The surface this binder covers is a patch of helix and neighboring loops on CheY, a chemotaxis response regulator from Gracilibacillus. The sequence used here may be just one domain of that protein, and the binder is a nanobody (VHH) of 118 residues. Every structure and binding effect described below is predicted by computation, and none has been measured in a laboratory.

Target sequence: MKKTVIIADDSRFMRHWLKQTIEKHHYLVIAEASTGLESIKAYQQHKPDIIILDIIMPKSNGLDALKKIKGLDPCANVIMVSSLATHDNVTRALHHGAKDFIIKPHFHNLIQIMDNIFD

Starting nanobody: QVQLQESGGGLVQAGGSLRLSCAASAAGFSIKNMGWYRQAPGKERAAAAAATDLGFTYAADSVKGRFTISRDNAKNTVYLQMNSLKPEDTAVYYCAAEVYAYGIKDYWGQGTQVTVSS

Modelled complex:
Amino acid sequence: MKKTVIIADDSRFMRHWLKQTIEKHHYLVIAEASTGLESIKAYQQHKPDIIILDIIMPKSNGLDALKKIKGLDPCANVIMVSSLATHDNVTRALHHGAKDFIIKPHFHNLIQIMDNIFD
Amino acid sequence: QVQLQESGGGLVQAGGSLRLSCAASAAGFSIKNMGWYRQAPGKERAAAAAATDLGFTYAADSVKGRFTISRDNAKNTVYLQMNSLKPEDTAVYYCAAEVYAYGIKDYWGQGTQVTVSS
Repeated sequence: MKKTVIIADDSRFMRHWLKQTIEKHHYLVIAEASTGLESIKAYQQHKPDIIILDIIMPKSNGLDALKKIKGLDPCANVIMVSSLATHDNVTRALHHGAKDFIIKPHFHNLIQIMDNIFD
Repeated sequence: QVQLQESGGGLVQAGGSLRLSCAASAAGFSIKNMGWYRQAPGKERAAAAAATDLGFTYAADSVKGRFTISRDNAKNTVYLQMNSLKPEDTAVYYCAAEVYAYGIKDYWGQGTQVTVSS
């Protein structure tokens, strides 16, 4: 049975590329979000096995969405993604319970990071 | 207002090459990402390749190593060099731009036909 994934990123190109990459493996993208608020709503509605969450999105940042999702579900598996992460943002993401952090476009370890969640 | 002008499509033999270009007129707007989607007969439109304003590129696995995207930010133009073309690459290729306006808005070209004969 495939593990389910939500992708939250404001770029249509990035969401398409991520979906294509992830679904080549034993994962299924069940929803997409383009804002932090949409990502929280999608998480509540779908309860995915993983959410891949961009830090920089319109109207709210992904760190706020991470905190809200982890507050709603402490077991949530969140992988953070950013085009340019400050040392502070990476530290704060991991402090708030993100499983890992990826700097765009360096996705070569994405599938391994996802697989490691489930061992 | 953003308008996209595509060029470079056509008919080519398998193994051949084409170069697509797309120029955006986007006075007063910043373009985040530009790139190409393609739609083969009977298929859904799918992303082929894209380039960001910071020089990062994305490409579908089906075209990696064969298609190269490049971008000239001064001209707001993206180029898709398509090498080692296969009949499976036959599609309408749409230029797309992600533009910072009131949020991010998508703009699309009219499409250019690429046909690869065996």

Residues are numbered sequentially along each chain, with no antibody numbering scheme. Each variant is made from the best design so far, called the reference, and compared with it. The first reference is the starting nanobody, which has no reliably predicted position on the target.

Is E98I, in CDR3, bad news for predicted binding?

Result: Yes, predicted binding suffers. An acidic side chain gives way to a branched hydrophobic one. Neither design docks convincingly, so the comparison is tentative and no contact explains it. Glu98 stays.

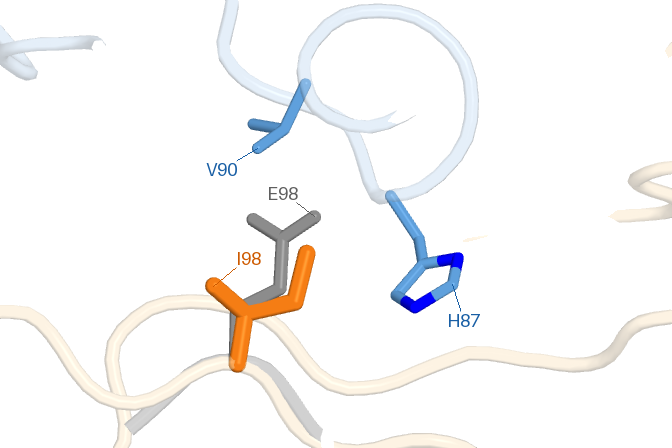
E98I near the target's His87 and Val90, with the old binder laid onto the new pose, the old side chain in gray, the new in orange and target residues in blue. Dashes in these pictures mark polar contacts in a single prediction; some don't hold up in repeat predictions, and the text doesn't count them.

Does E98Y weaken or strengthen predicted binding to the target?

Result: It weakens it. Tyrosine puts a large, uncharged ring at the same CDR3 position. The placement remains uncertain, so any value in the glutamate's charge is only conjecture here. The mutation is dropped.

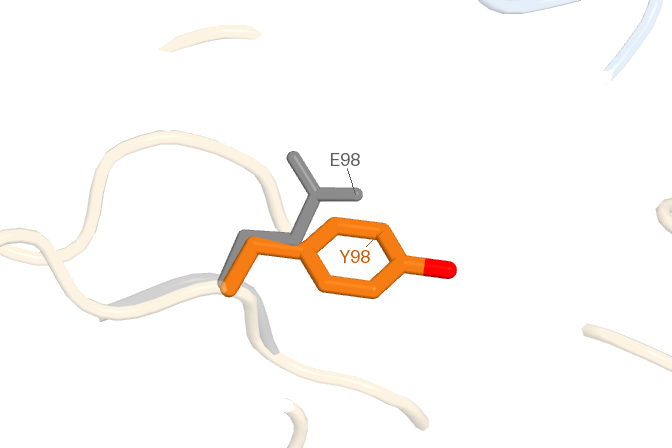
E98Y with the old binder laid onto the new pose and no target residue close enough to draw.

Where does A50R, in CDR2, belong: stronger predicted binder, weaker, or no change?

Result: Weaker predicted binder. Arginine adds length and positive charge where there was only a methyl group, but without a dependable pose neither can be blamed. Ala50 is retained.

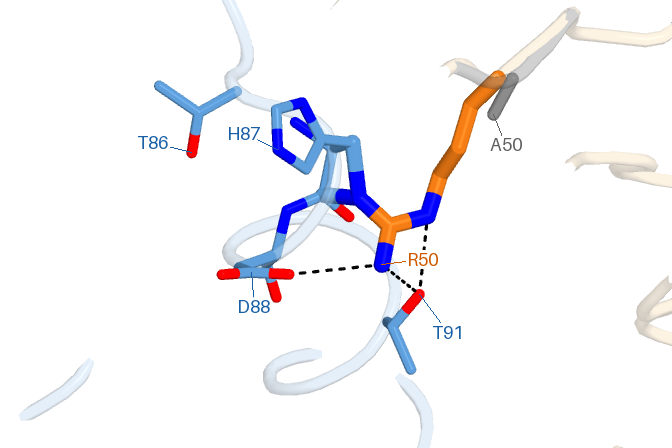
A50R with the target's Thr86, His87, Asp88 and Thr91, the old binder laid onto the new pose.

Is G35W, in CDR1, bad news for modelled binding?

Result: Yes, modelled binding falls. The smallest residue becomes the largest, which could crowd its surroundings, though the docking is too uncertain to show that. The reference is unchanged.

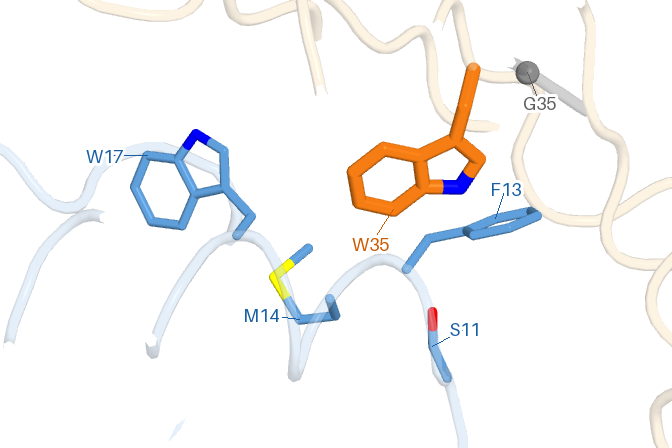
G35W with the target's Ser11, Phe13, Met14 and Trp17.

Is I104Y, in CDR3, expected to weaken or strengthen binding?

Result: It is expected to weaken it. Tyrosine offers a ring and a hydroxyl in place of an aliphatic chain, yet the nanobody still finds no settled position, leaving the cause open. The binder keeps Ile104.

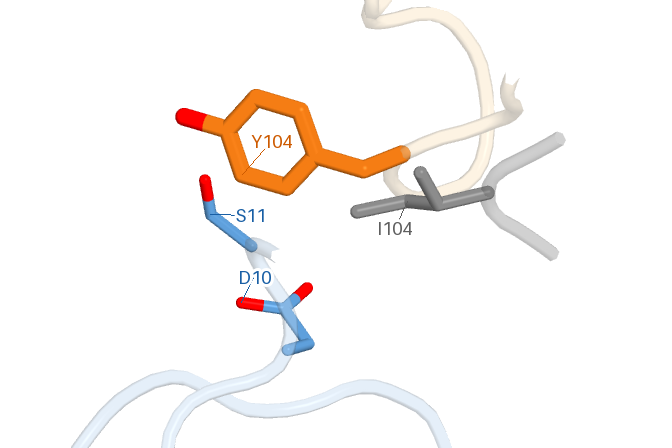
I104Y with the target's Asp10 and Ser11.

Sort Y58H, in CDR2, into one of three bins: stronger predicted binder, weaker, or no change.

Result: Weaker predicted binder. Histidine is a smaller, more polar ring than tyrosine. Neither version yields trustworthy contacts to compare, and the variant is set aside.

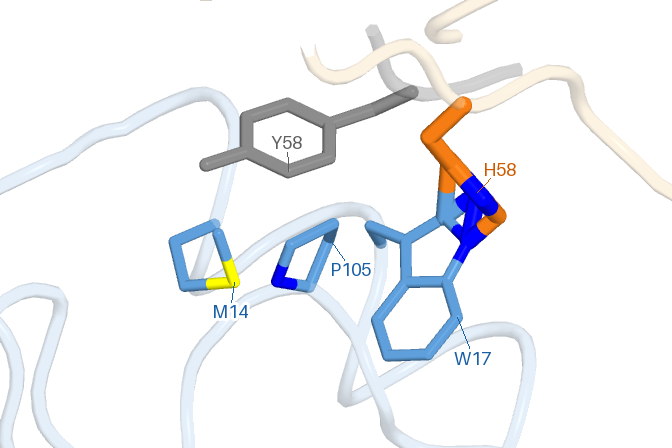
Y58H with the target's Met14, Trp17 and Pro105.

Does A59I, in CDR2, spell trouble for predicted binding?

Result: Yes, the prediction worsens. The extra hydrophobic bulk leaves the binding position unresolved, so there is no structural explanation to offer. Ala59 remains.

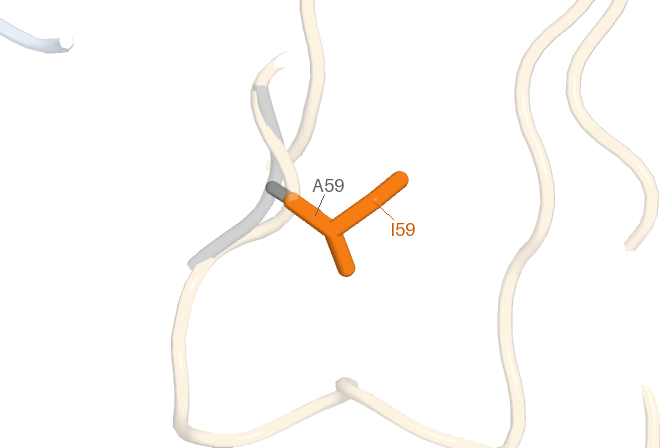
A59I with the old binder laid onto the new pose and no target residue within drawing range.

Does F56R, in CDR2, weaken or strengthen computed binding?

Result: Computed binding weakens. A hydrophobic ring is exchanged for a flexible, positively charged chain. Both poses are doubtful, so the effect cannot be traced to a target residue. Phe56 stays.

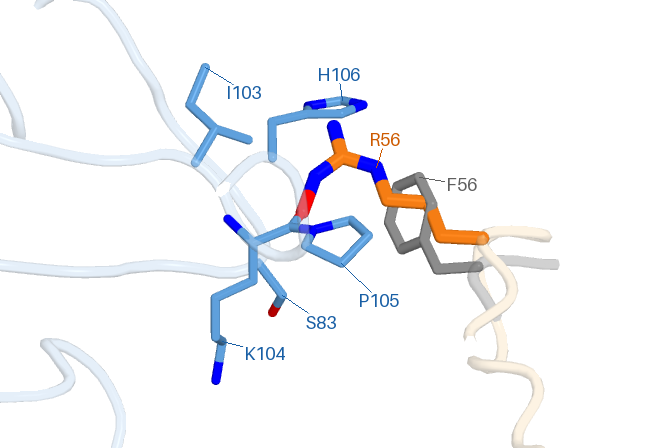
F56R with the target's Ser83, Ile103, Lys104, Pro105 and His106.

Which bin fits K32R, in CDR1: stronger predicted binder, weaker, or no change?

Result: Weaker predicted binder. The positive charge is preserved on a broader, flatter group. With no credible docking on either side, the difference goes unexplained, and the starting design remains the reference.

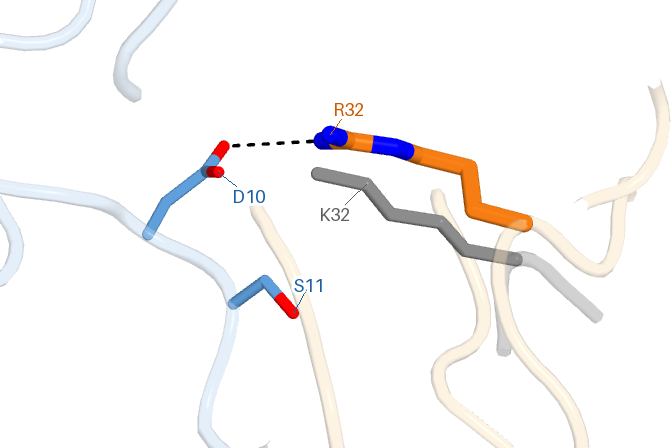
K32R with the target's Asp10 and Ser11.

Is Y58M, in CDR2, bad news for predicted binding?

Result: No, it is very good news: predicted binding rises sharply. The nanobody now takes a well-defined position, with its Met58 lying against the target's Phe13, Met14 and Trp17. These helix residues form a hydrophobic patch. A flexible, nonpolar methionine can plausibly mold itself to that patch better than the rigid rings of tyrosine or histidine, both of which carry polar groups. This variant becomes the reference.

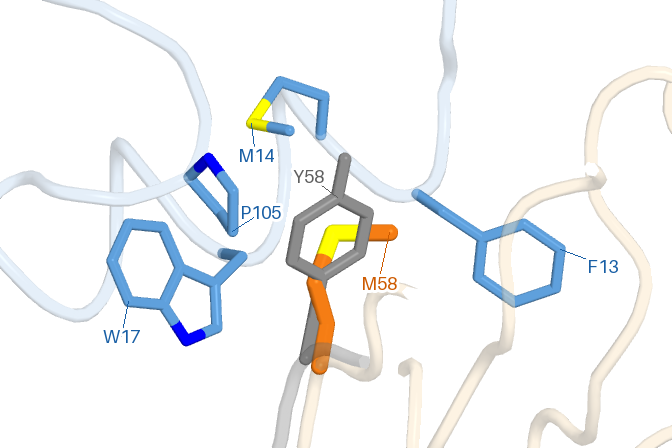
Y58M with the target's Phe13, Met14, Trp17 and Pro105.

Does the CDR2 pair T52M/L54E weaken or strengthen modelled binding?

Result: It strengthens modelled binding. Neither Thr52 nor Leu54 held a consistent contact with the target. Now the binder's Met52 rests on the target's Phe13 and Met14, while its Glu54 meets the target's Ser83 and forms a salt bridge with Lys104.

Elsewhere, the binder's Lys32 is no longer close to that target lysine, which removes a like-charge pairing. The binder's Ala47 and Asp61 also lose touch with the target's Phe13 and Lys24, respectively. Fuller hydrophobic coverage and better charge matching could both contribute, but the two mutations arrive together and neither can take the credit alone. Both are carried forward.

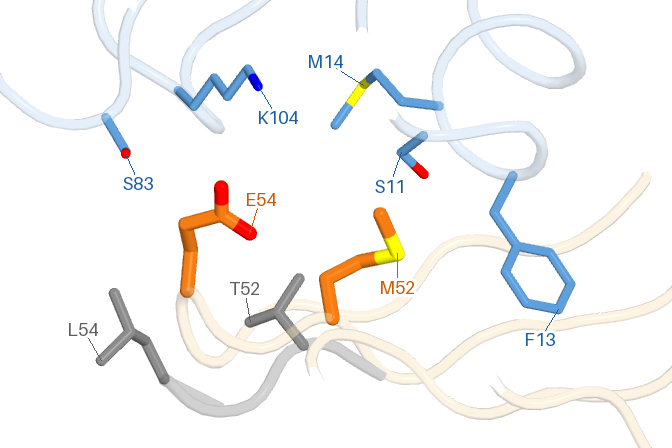
T52M/L54E with the target's Ser11, Phe13, Met14, Ser83 and Lys104.

Sort N33S/E98A, in CDR1 and CDR3, into a bin: stronger predicted binder, weaker, or no change.

Result: Much weaker predicted binder, and the defined pose is lost. In the reference, the binder's Asn33 and Glu98 each hydrogen-bond to the target's Ser11 and lie against Phe13. Glu98 also nestles against Ser11 and bonds to the target backbone at Arg12 and Phe13.

A carboxylate suits this spot, where exposed backbone NH groups at the start of a helix can donate hydrogen bonds. Alanine cannot accept them, and serine has less reach than asparagine. Losing this network is a likely cause, although the share of each mutation is unknown. Neither is kept.

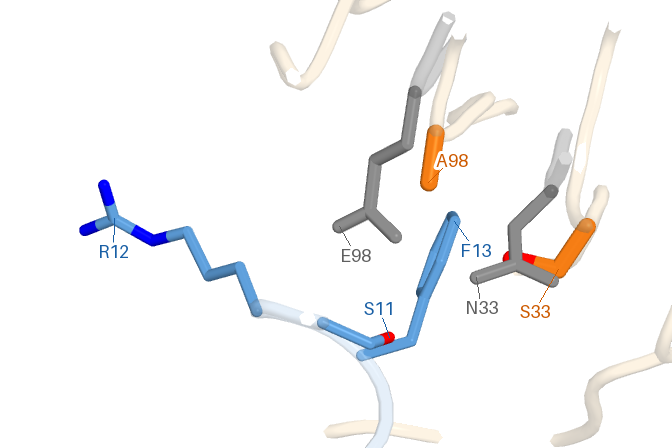
N33S/E98A with the target's Ser11, Arg12 and Phe13.

Is M34L, in CDR1, bad news for computed binding?

Result: No, it is neutral news, with computed binding about level. Methionine and leucine both merely graze the target's Phe13, which may be why the swap matters little. Farther away, the binder's Asp61 gains contact and a backbone hydrogen bond with the target's Gln20, while its Lys64 approaches the like-charged target Lys24. The reference keeps Met34.

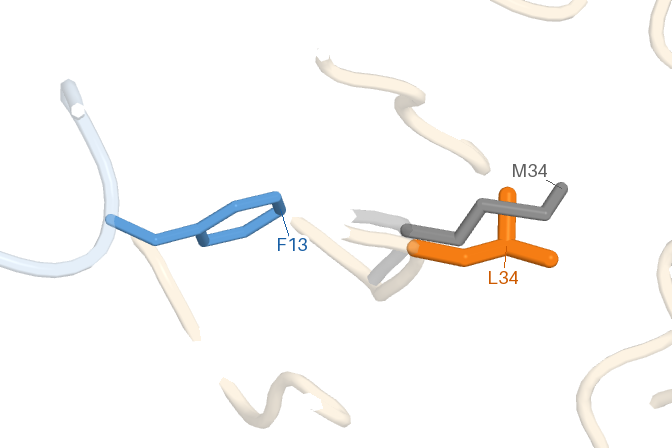
M34L with the target's Phe13.

Does F56L, in CDR2, weaken or strengthen predicted binding?

Result: Neither; the prediction holds steady. The binder's Phe56 sits against the target's Met14 and Pro105, and leucine keeps both partners while also reaching Trp17 and Phe107. The binder's Glu54 and Met58 gain contact with the target's Lys104 and His16, respectively, and its Ala59 makes a backbone hydrogen bond to the target's Gln20.

The added contacts bring no clear advantage. Taken with the poorer, though uncertain, showing of arginine, this suggests that hydrophobic character matters more here than a ring does. Phe56 is retained.

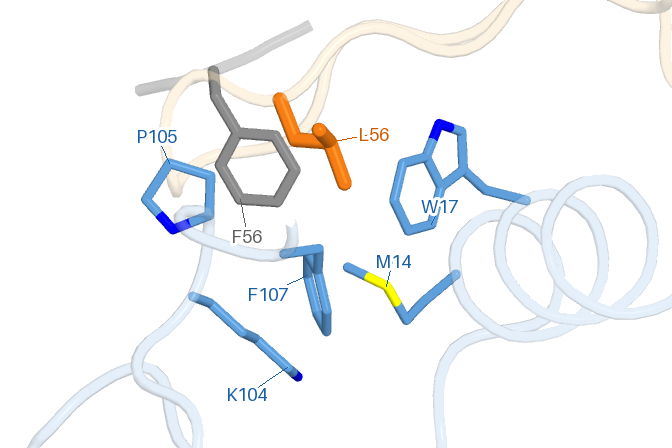
F56L with the target's Met14, Trp17, Lys104, Pro105 and Phe107.

Where does M52F, in CDR2, fall: stronger predicted binder, weaker, or no change?

Result: Stronger predicted binder. Phenylalanine touches the same target residues as methionine, Phe13 and Met14, but its broad, rigid face may cover them more snugly. The binder's Met58 also extends its contacts to the target's Pro105 and Phe107. Meanwhile the binder's Asn33 gives up its bond to the target's Ser11 and its contact with Phe13, so those interactions appear dispensable in this setting. The variant becomes the reference.

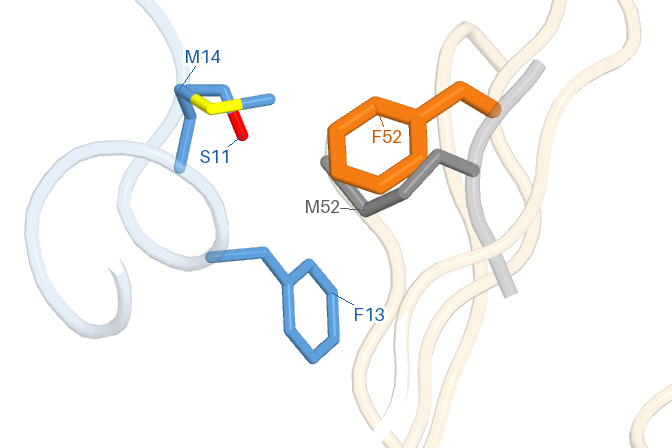
M52F with the target's Ser11, Phe13 and Met14.

Is E54D/E98Q, in CDR2 and CDR3, bad news for modelled binding?

Result: Yes, modelled binding suffers badly, and the nanobody can no longer be placed reliably. In the reference, the binder's Glu54 touches and hydrogen-bonds to the target's Ser83, while its Glu98 holds the target's Ser11 and the backbone of Arg12 and Phe13.

Aspartate keeps the charge but shortens the reach, and glutamine keeps the reach but loses the charge. Either could be responsible. Every variant lacking Glu98 fares worse, which hints that its carboxylate matters, though it is never replaced alone in a well-docked design. Both glutamates stay.

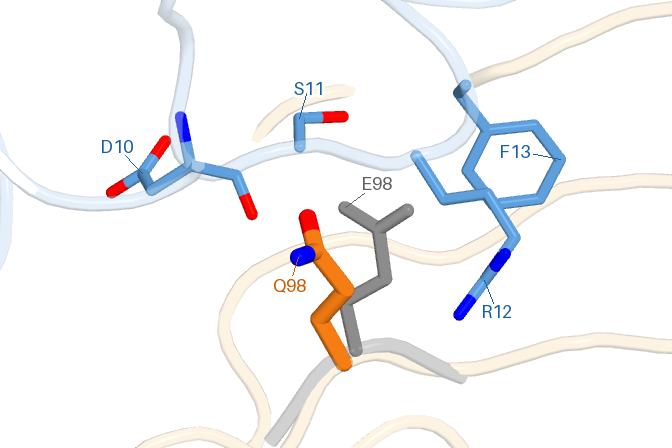
E98Q with the target's Asp10, Ser11, Arg12 and Phe13, the variant laid onto the earlier design's pose.

Is G35P, in CDR1, expected to weaken or strengthen binding?

Result: It is expected to strengthen it. Glycine only brushes the target's Phe13, whereas proline sits firmly against it. The compact ring may fill a gap too small for tryptophan, and it may also stiffen the backbone.

Other contacts shift as well. The binder's Lys32 gains a salt bridge to the target's Asp10, and its Tyr37 leaves the target's Arg12. The binder's Ala47 trades contact with the target's Trp17 for Phe13, and its backbone hydrogen bond moves from His16 to Gln20. The mutation is kept.

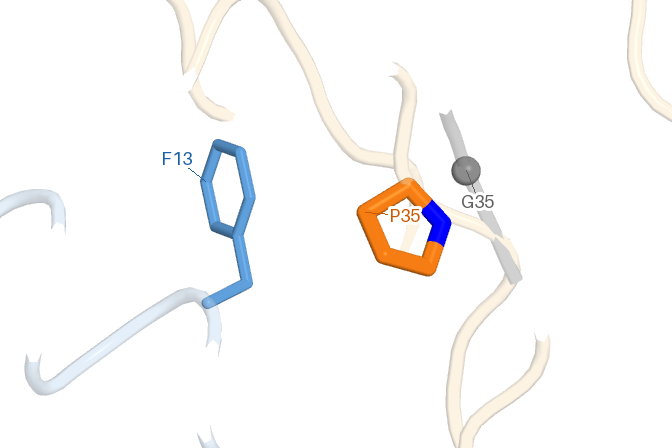
G35P with the target's Phe13.

That variant is the best design overall. It differs from the start by G35P/T52F/L54E/Y58M, has a confidently modelled interface and is predicted to bind far better.

Final nanobody: QVQLQESGGGLVQAGGSLRLSCAASAAGFSIKNMPWYRQAPGKERAAAAAAFDEGFTMAADSVKGRFTISRDNAKNTVYLQMNSLKPEDTAVYYCAAEVYAYGIKDYWGQGTQVTVSS

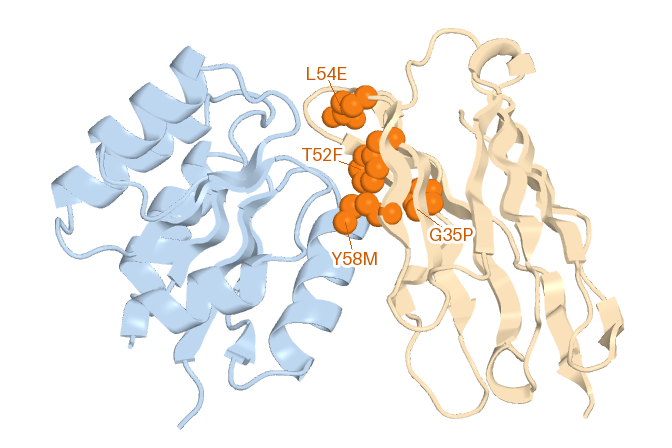
The whole final complex, with the target in pale blue, the binder in pale orange and the side chains that differ from the start as orange spheres.

For this target, the predictions favor close hydrophobic coverage of Phe13, Met14 and Trp17, extending to Pro105 and Phe107. On the binder, that means flexible methionine at 58, aromatic phenylalanine at 52, compact proline at 35 and either phenylalanine or leucine at 56. The binder's Tyr37, Ala47 and Ala50 complete the enclosure of the target's Phe13.

Around this core, the models favor matched polar partners. The binder's Glu98 bonds to the target's Ser11 and the Phe13 backbone, and its Glu54 lies against the target's Ser83. Salt bridges link the binder's Lys32, Asp61 and Asp106 to the target's Asp10, Lys24 and Arg12, respectively, although their individual worth is not established.

The predictions argue most strongly against the paired mutations that remove Glu98 while shortening residue 33 or 54. More tentatively, since the poses are uncertain, they disfavor polar rings at binder position 58, arginine at 32, 50 or 56, and extra bulk in the form of tryptophan at 35, isoleucine at 59 or tyrosine at 104.